Refining a nanobody against protein gntX

The target was protein gntX from Paraglaciecola, possibly a single domain of it: MHLGLSQNCLVCKQSSNTSICQYCFDDLTLFDVDRYQHNLMLAPKVNLGLAKVDFPQVLAVADYQWPLAKLLTGLKFSKHIPNAYALADLFVRHCLSSIPVLPQLIIPMPLHKNRYLFRKFNQSIELAKQICKLSQMDMDTSIISRCKSTPAQTDLSAAQRRKNLQNAFAVDKASQLRLQQYQHVALFDDVITTGTTMNCAYLTLRKHNPNLKIDIWSICLTLTR

The starting nanobody, with residues numbered sequentially along the chain: QVQLQESGGGLVQAGGSLRLSCTYSGQTSDILALGWFRQAPGKERETVATIKVYNGSTQYADAVKGRFTISRDNAKDTVYLEMNSLKPEDTAVYYCASRSFNRGRRLVENWGQGTQVTVSS

This is the structural model for those sequences.
Amino acid sequence: MHLGLSQNCLVCKQSSNTSICQYCFDDLTLFDVDRYQHNLMLAPKVNLGLAKVDFPQVLAVADYQWPLAKLLTGLKFSKHIPNAYALADLFVRHCLSSIPVLPQLIIPMPLHKNRYLFRKFNQSIELAKQICKLSQMDMDTSIISRCKSTPAQTDLSAAQRRKNLQNAFAVDKASQLRLQQYQHVALFDDVITTGTTMNCAYLTLRKHNPNLKIDIWSICLTLTR
Amino acid sequence: QVQLQESGGGLVQAGGSLRLSCTYSGQTSDILALGWFRQAPGKERETVATIKVYNGSTQYADAVKGRFTISRDNAKDTVYLEMNSLKPEDTAVYYCASRSFNRGRRLVENWGQGTQVTVSS
């Protein structure tokens, strides 16, 4: 999206120079990321919902509610690409405008390979692509891949279930070499709920680069009600 | 591009007050956030206070909370740092900075030249 082109606000539908106009932007109920020093784990409601994860930090725009939920749903299921531009712009203006240091690389969460081939669309890649355009960060969509055990989980011991969850993601040898180039990356998903899937990816990256600083980013979190 | 110019620095006694001003110009509609930073001799530059354009939210370093206030006057394209109860430890060069889009819609940081603040015992 370019400044100077007239368009309609994706929320209120009025004429606007931006995808979400200033009036709608001002009306959104957003997390107070500055108060929590760009780490929403310091916010009690967020911390309570993510109590079981190992990552120490999370950054997001808002709770998963209307209107952001509708924009995310439109992107995910109807490929409304303008929603990706608007959500990324909101993330940059709200979360990144005052963050002290930007990561070098954004790593969008992969879909399962069968799911991606069927849908031919990963909304987290589209969102990350727009964030990279705005932030000058690089993106790597292949550094981590998702795989899943096919055996039934009920036949496994507790230790074997934990090991299979830890093996839900992989970083191949070429990707391990690429990952070593970085000191600071962001793992990105469109919505984080319990954090279980994100935590597995986080631990997988930590396994292959223990000194890596990993920011956890999303557009929305789902707060416990 | 955004250009920034600080003013209002000087010498002040401990316990005193000082107001820094930063006038910004250029592509000011592209500014996302403004802030004050400081660097004492032999130390790394540190964040003092920031303000977001879109909602006015502010953040302060722990060392200045309750003593310093950042504010913005949109009509004058100016951001202020009101400094009260000054201590010798506040002695530093103070910089104004913005984070904004450039013409390619890429985030850039723009910095002022700095203004010296000296707090004597």

All structures and binding outcomes here come from computed predictions of the interface, and none was checked by experiment.

We began with R99N, in the nanobody's CDR3, and the modelled interface deteriorated sharply. In the starting design, our baseline, R99 lay against the target's S97 and hydrogen-bonded to the backbone of L96 and I99, where a helix gives way to a loop. With asparagine, the model could not place the nanobody reliably. Asparagine can donate hydrogen bonds too, but it was probably too short to reach that backbone.

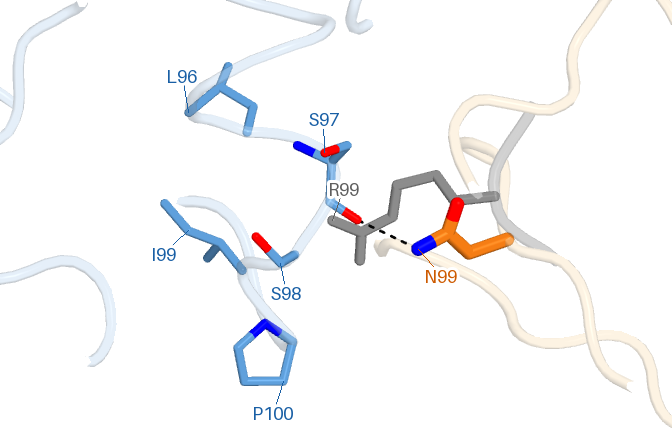
R99N beside target residues L96 to P100, with the old side chain in gray, the new one in orange and the target in blue. Only one of the repeated predictions is pictured each time, with dashes for its possible hydrogen bonds; only those that persist from model to model count as bonds in the text.

Step two, R99H, left the nanobody far less likely to bind, by the model. No dependable binding arrangement emerged. Histidine is shorter than arginine and usually uncharged, so its ring was presumably a poor stand-in for a flexible, positive group reaching toward the target's backbone oxygens.

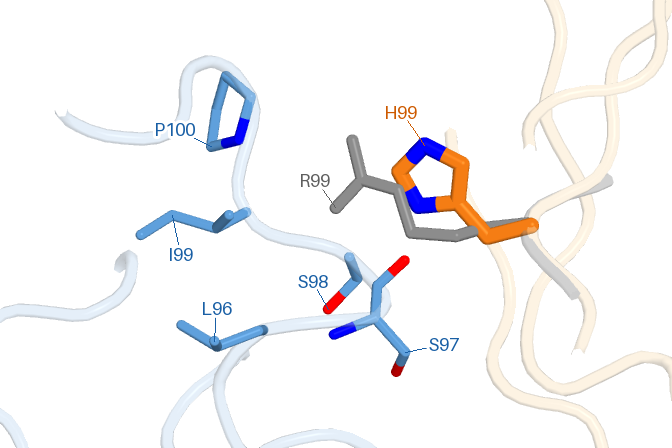
R99H with target residues L96, S97, S98, I99 and P100.

R99L came next and was predicted to weaken binding greatly, again leaving the nanobody's position uncertain. Leucine offers a greasy surface but no side-chain hydrogen bonds. Together, these replacements suggested that the site needed both the reach and the polar tip of arginine, so R99 stayed.

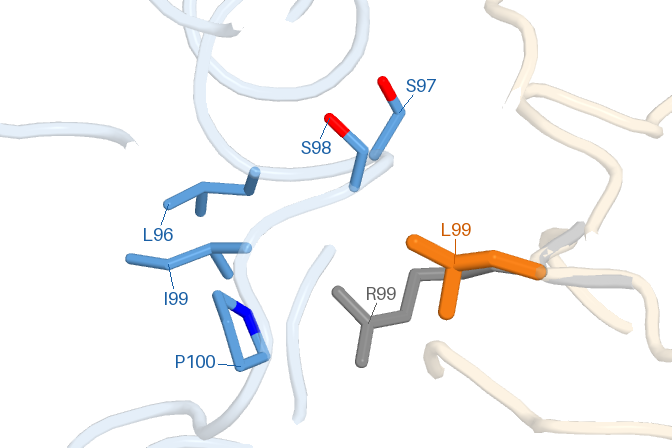
R99L, overlaid on the earlier design's pose, with target residues L96 to P100.

Step four moved along CDR3 to R105Y, and the modelled interface deteriorated. The baseline's R105 formed a salt bridge with D89 on a target helix. Tyrosine, having no positive charge, gave that up and only grazed the target's K133, L134 and S135. The nanobody's Y54 gained packing against the target's R93, but the variant as a whole fell short and was dropped.

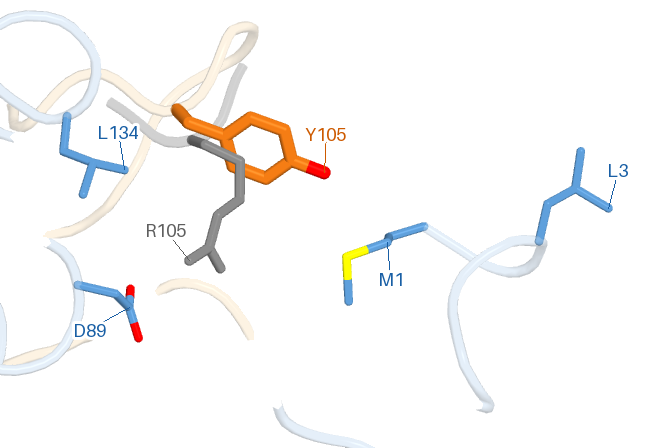
R105Y with target residues M1, L3, D89 and L134.

With F101N, also in CDR3, the nanobody became less likely to bind, by the model. F101 had rested on the target's V92 and L134, hydrophobic helix residues well suited to an aromatic ring. Asparagine instead hydrogen-bonded to the backbone of L134, and the nanobody shifted. Its K52 gained packing on the target's H94, and its Y54 on L90 and R93, while its L107 lost both the contact with V92 and a backbone hydrogen bond to L134. The new contacts apparently did not make up for the disturbed hydrophobic patch.

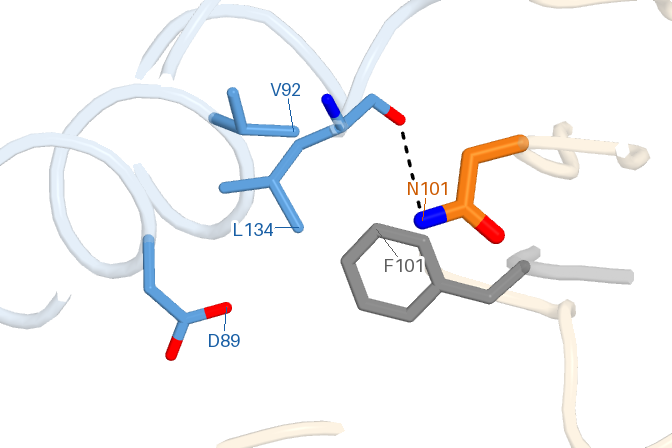
F101N with target residues D89, V92 and L134.

Step six, R105K, was predicted to weaken binding. Lysine kept the positive charge but not the salt bridge to the target's D89, and merely brushed S135 and Q136. The nanobody's Y54 again picked up the target's R93. Preserving a charge, we saw, did not guarantee preserving its partner.

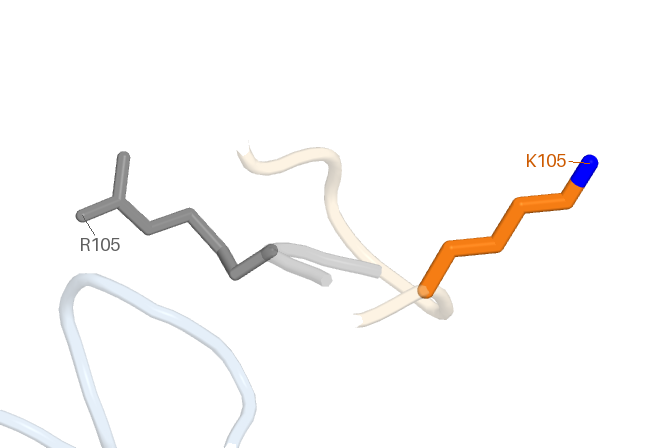
R105K, with the old binder overlaid on the new pose and no target residue near enough to draw.

Step seven combined T50S in CDR2 with R99N and R106D in CDR3, and the modelled interface deteriorated severely. In the baseline, T50 had only skimmed the target's S98, R99 had held the backbone of L96 and I99, and R106 had leaned on Q136. The variant had no trustworthy placement. R99N had done as much by itself, so we could not judge the other two replacements.

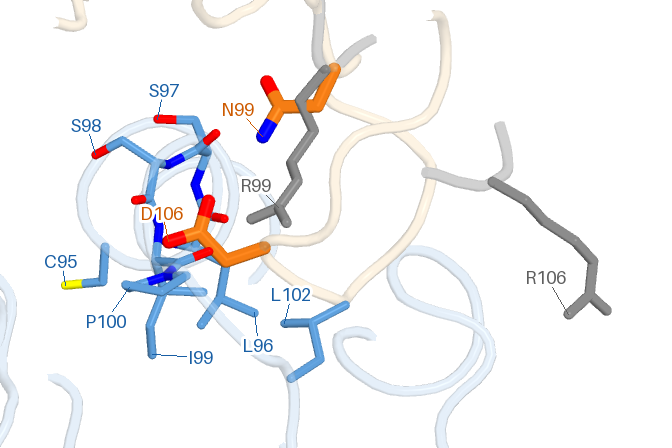
R99N and R106D, overlaid on the earlier design's pose, with target residues including L96, S97, I99 and L102.

Then came L107Y in CDR3, which made binding much less likely, by the model. L107 had packed against the target's V92 and S135 while its backbone hydrogen-bonded to that of L134. With tyrosine, the model found no convincing complex. A larger, rigid ring may have been unable to fit while the two backbones stayed that close.

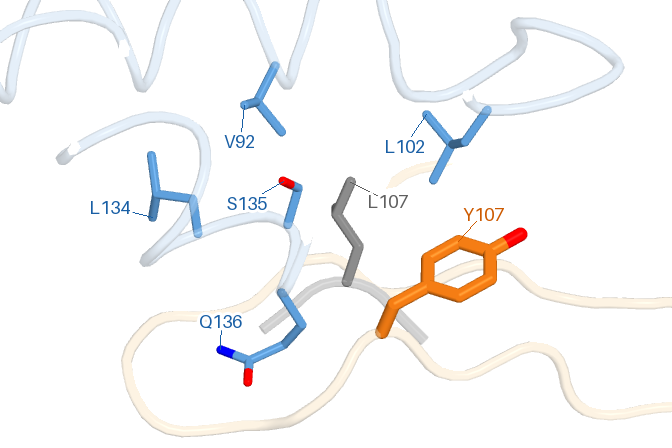
L107Y with target residues V92, L102, L134, S135 and Q136.

In step nine, R105I was predicted to weaken binding drastically. Isoleucine could not form arginine's salt bridge with the target's D89, and the nanobody had no well-defined position. Tyrosine and lysine had lost that bridge at a smaller cost, however, so its loss was unlikely to be the whole story.

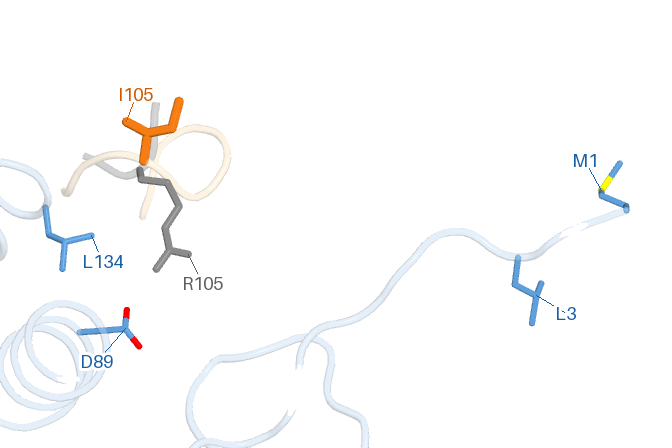
R105I with target residues M1, L3, D89 and L134.

The modelled interface also deteriorated steeply with R105T, which likewise removed the charge facing the target's D89 and gave no reliable complex. Threonine and isoleucine both branch right next to the backbone, limiting the shapes it can adopt. One possible reading was that CDR3 tolerated such a restriction poorly here.

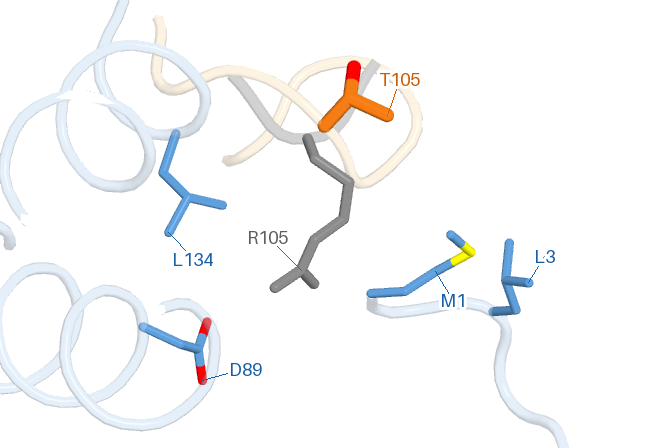
R105T with target residues M1, L3, D89 and L134.

Step eleven brought together Y54D in CDR2 with R103S and R105G in CDR3, and the nanobody became far more likely to bind, by the model. Y54 had packed on the target's F25 and H94 and hydrogen-bonded to H94, whereas aspartate made no lasting contact. Position 103 had no persistent partner before or after. Glycine at 105 gave up the salt bridge to D89 and only lightly met the target's K133 and L134.

The gains appeared elsewhere. In the nanobody's framework, T47 settled against the target's P100 and the backbone of Y60 hydrogen-bonded to Q37, while K52 in CDR2 added packing on H94. Perhaps smaller side chains and a more flexible CDR3 let the nanobody seat itself better, but no replacement could be credited individually. The D89 salt bridge was evidently dispensable in this combination. All three replacements went into the new baseline.

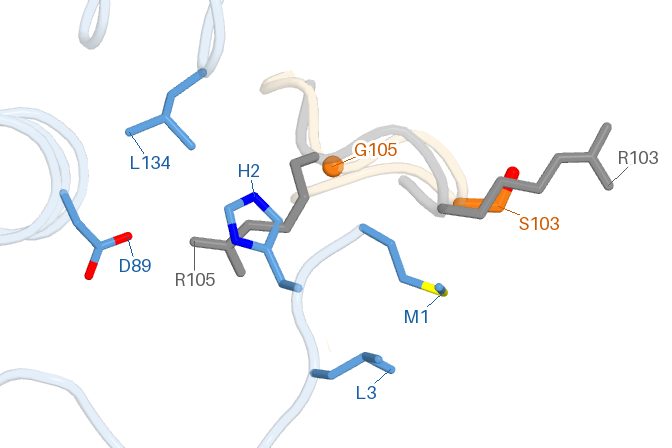
R105G and R103S with target residues M1, H2, L3, D89 and L134.

On that baseline we tried L32Q in CDR1 with F101W and L107A in CDR3, a set predicted to weaken binding greatly. L32 had packed on the target's R93 and S97, F101 on V92, R93 and L134, and L107 on L96 and S135, alongside its backbone bond to L134. The model could no longer settle on a complex. One nonpolar contact residue had turned polar, another had grown and a third had shrunk, and any of them might have been responsible.

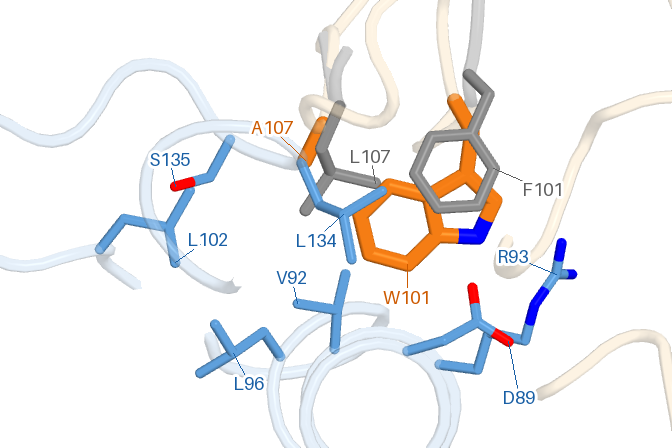
L107A and F101W, overlaid on the earlier design's pose, with target residues including V92, R93, L96 and L134.

Step thirteen was F101L alone, and the modelled interface deteriorated. Leucine kept the contact with the target's R93 but lost V92 and L134. Considered alongside asparagine, this suggested that being hydrophobic was not enough, and that the breadth of the phenylalanine ring was needed to span the patch.

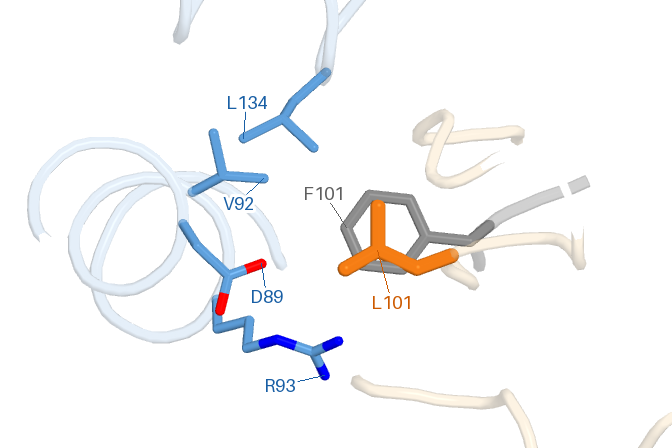
F101L with target residues D89, V92, R93 and L134.

K52L, in CDR2, made the nanobody much less likely to bind, by the model. K52 had formed a salt bridge with the target's D34, hydrogen-bonded to the backbone of H94, and packed on H94 and S98. With leucine, the binding arrangement became uncertain. Leucine could supply neither polar interaction, and it probably put a greasy group beside an acid that had lost its partner.

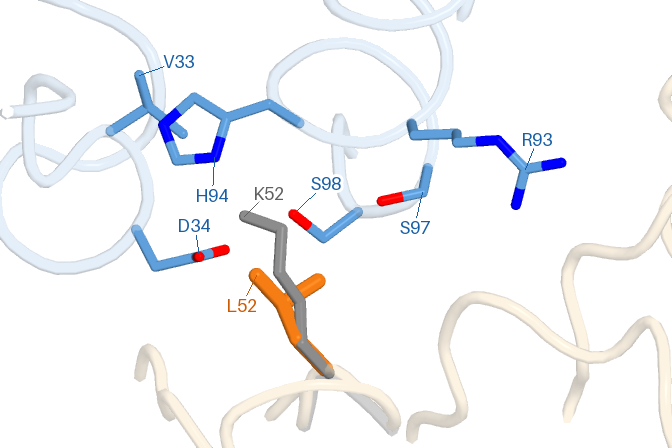
K52L, overlaid on the earlier design's pose, with target residues including D34, H94 and S98.

Step fifteen, L107F, was predicted to weaken binding severely. Where leucine had nestled against the target's L96 and S135 and paired its backbone with L134, phenylalanine yielded no credible placement. Since tyrosine had behaved the same way on the earlier baseline, the likely trouble was the aromatic ring itself, rather than tyrosine's hydroxyl.

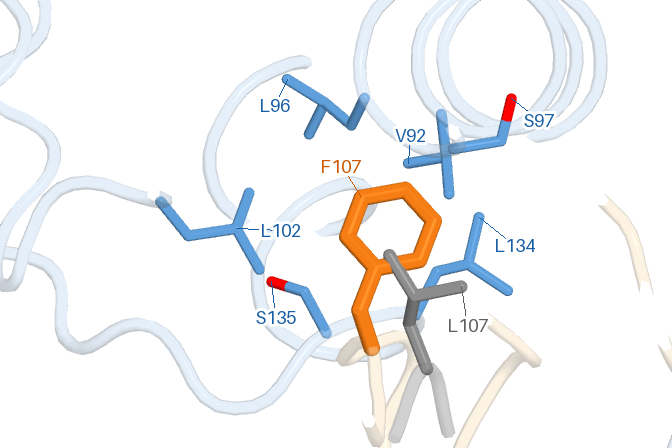
L107F, overlaid on the earlier design's pose, with target residues including V92, L96, L134 and S135.

With E109D in CDR3, the modelled interface improved. The replacement shortened the side chain and kept its negative charge, and neither residue made a sustained contact with the target. Elsewhere, the nanobody's R99 lost some packing on the target's I99 but kept its hydrogen bond to that backbone. The contacts did not explain the gain, and E109D was carried forward.

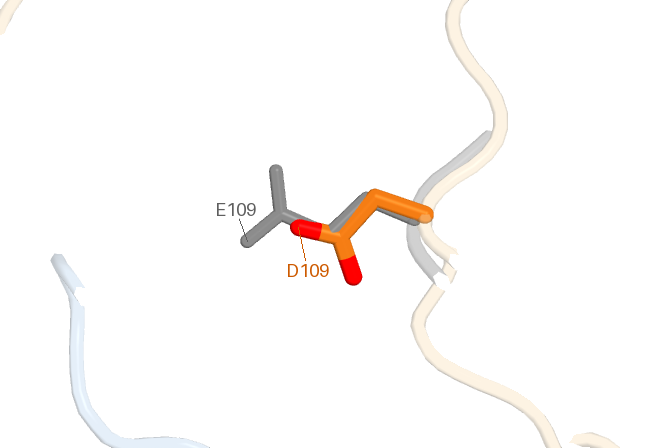
E109D, with no target residue near enough to draw.

That gave us the best design overall, carrying Y54D, R103S, R105G and E109D. It had a confidently modelled interface and was predicted to bind far better than the starting nanobody.

Its sequence was: QVQLQESGGGLVQAGGSLRLSCTYSGQTSDILALGWFRQAPGKERETVATIKVDNGSTQYADAVKGRFTISRDNAKDTVYLEMNSLKPEDTAVYYCASRSFNSGGRLVDNWGQGTQVTVSS

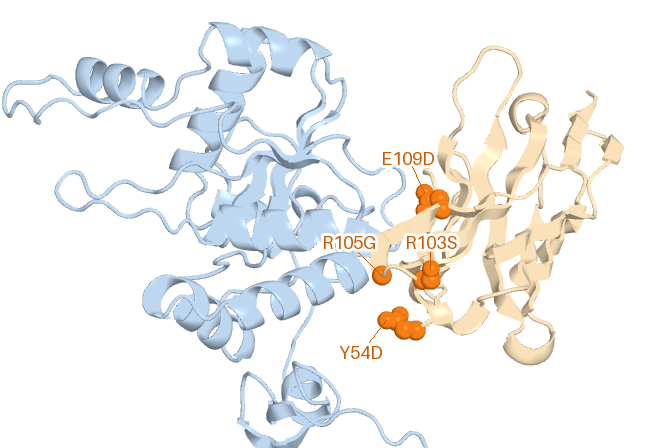
The whole final complex, with the target in pale blue, the nanobody in pale orange and the side chains that differ from the start as orange spheres.

So what did this target want from a binder? The predictions favored long, positive side chains at two nanobody positions: R99, reaching the target's backbone at L96 and I99, and K52, pairing with D34 and the backbone of H94. They also favored closely fitted hydrophobic residues, with the ring of F101 across the target's V92, R93 and L134, and the compact L107 against V92 and S135, its backbone bonded to L134.

Around that core, the nanobody's L32, A33 and T47 packed on the target's S97, S98 and P100, and R106 on Q136. Its S57, Q59, Y60 and D62 supplied hydrogen bonds around the target's D34, Q37 and H38. None of these positions was tested alone, so their preferences remained open.

The predictions argued against shorter, uncharged residues at nanobody positions 52 and 99, smaller ones at 101, aromatic rings at 107, and isoleucine or threonine at 105. They favored D54, S103 and G105 as a group, with D109 added, even though none of the four held the target firmly itself.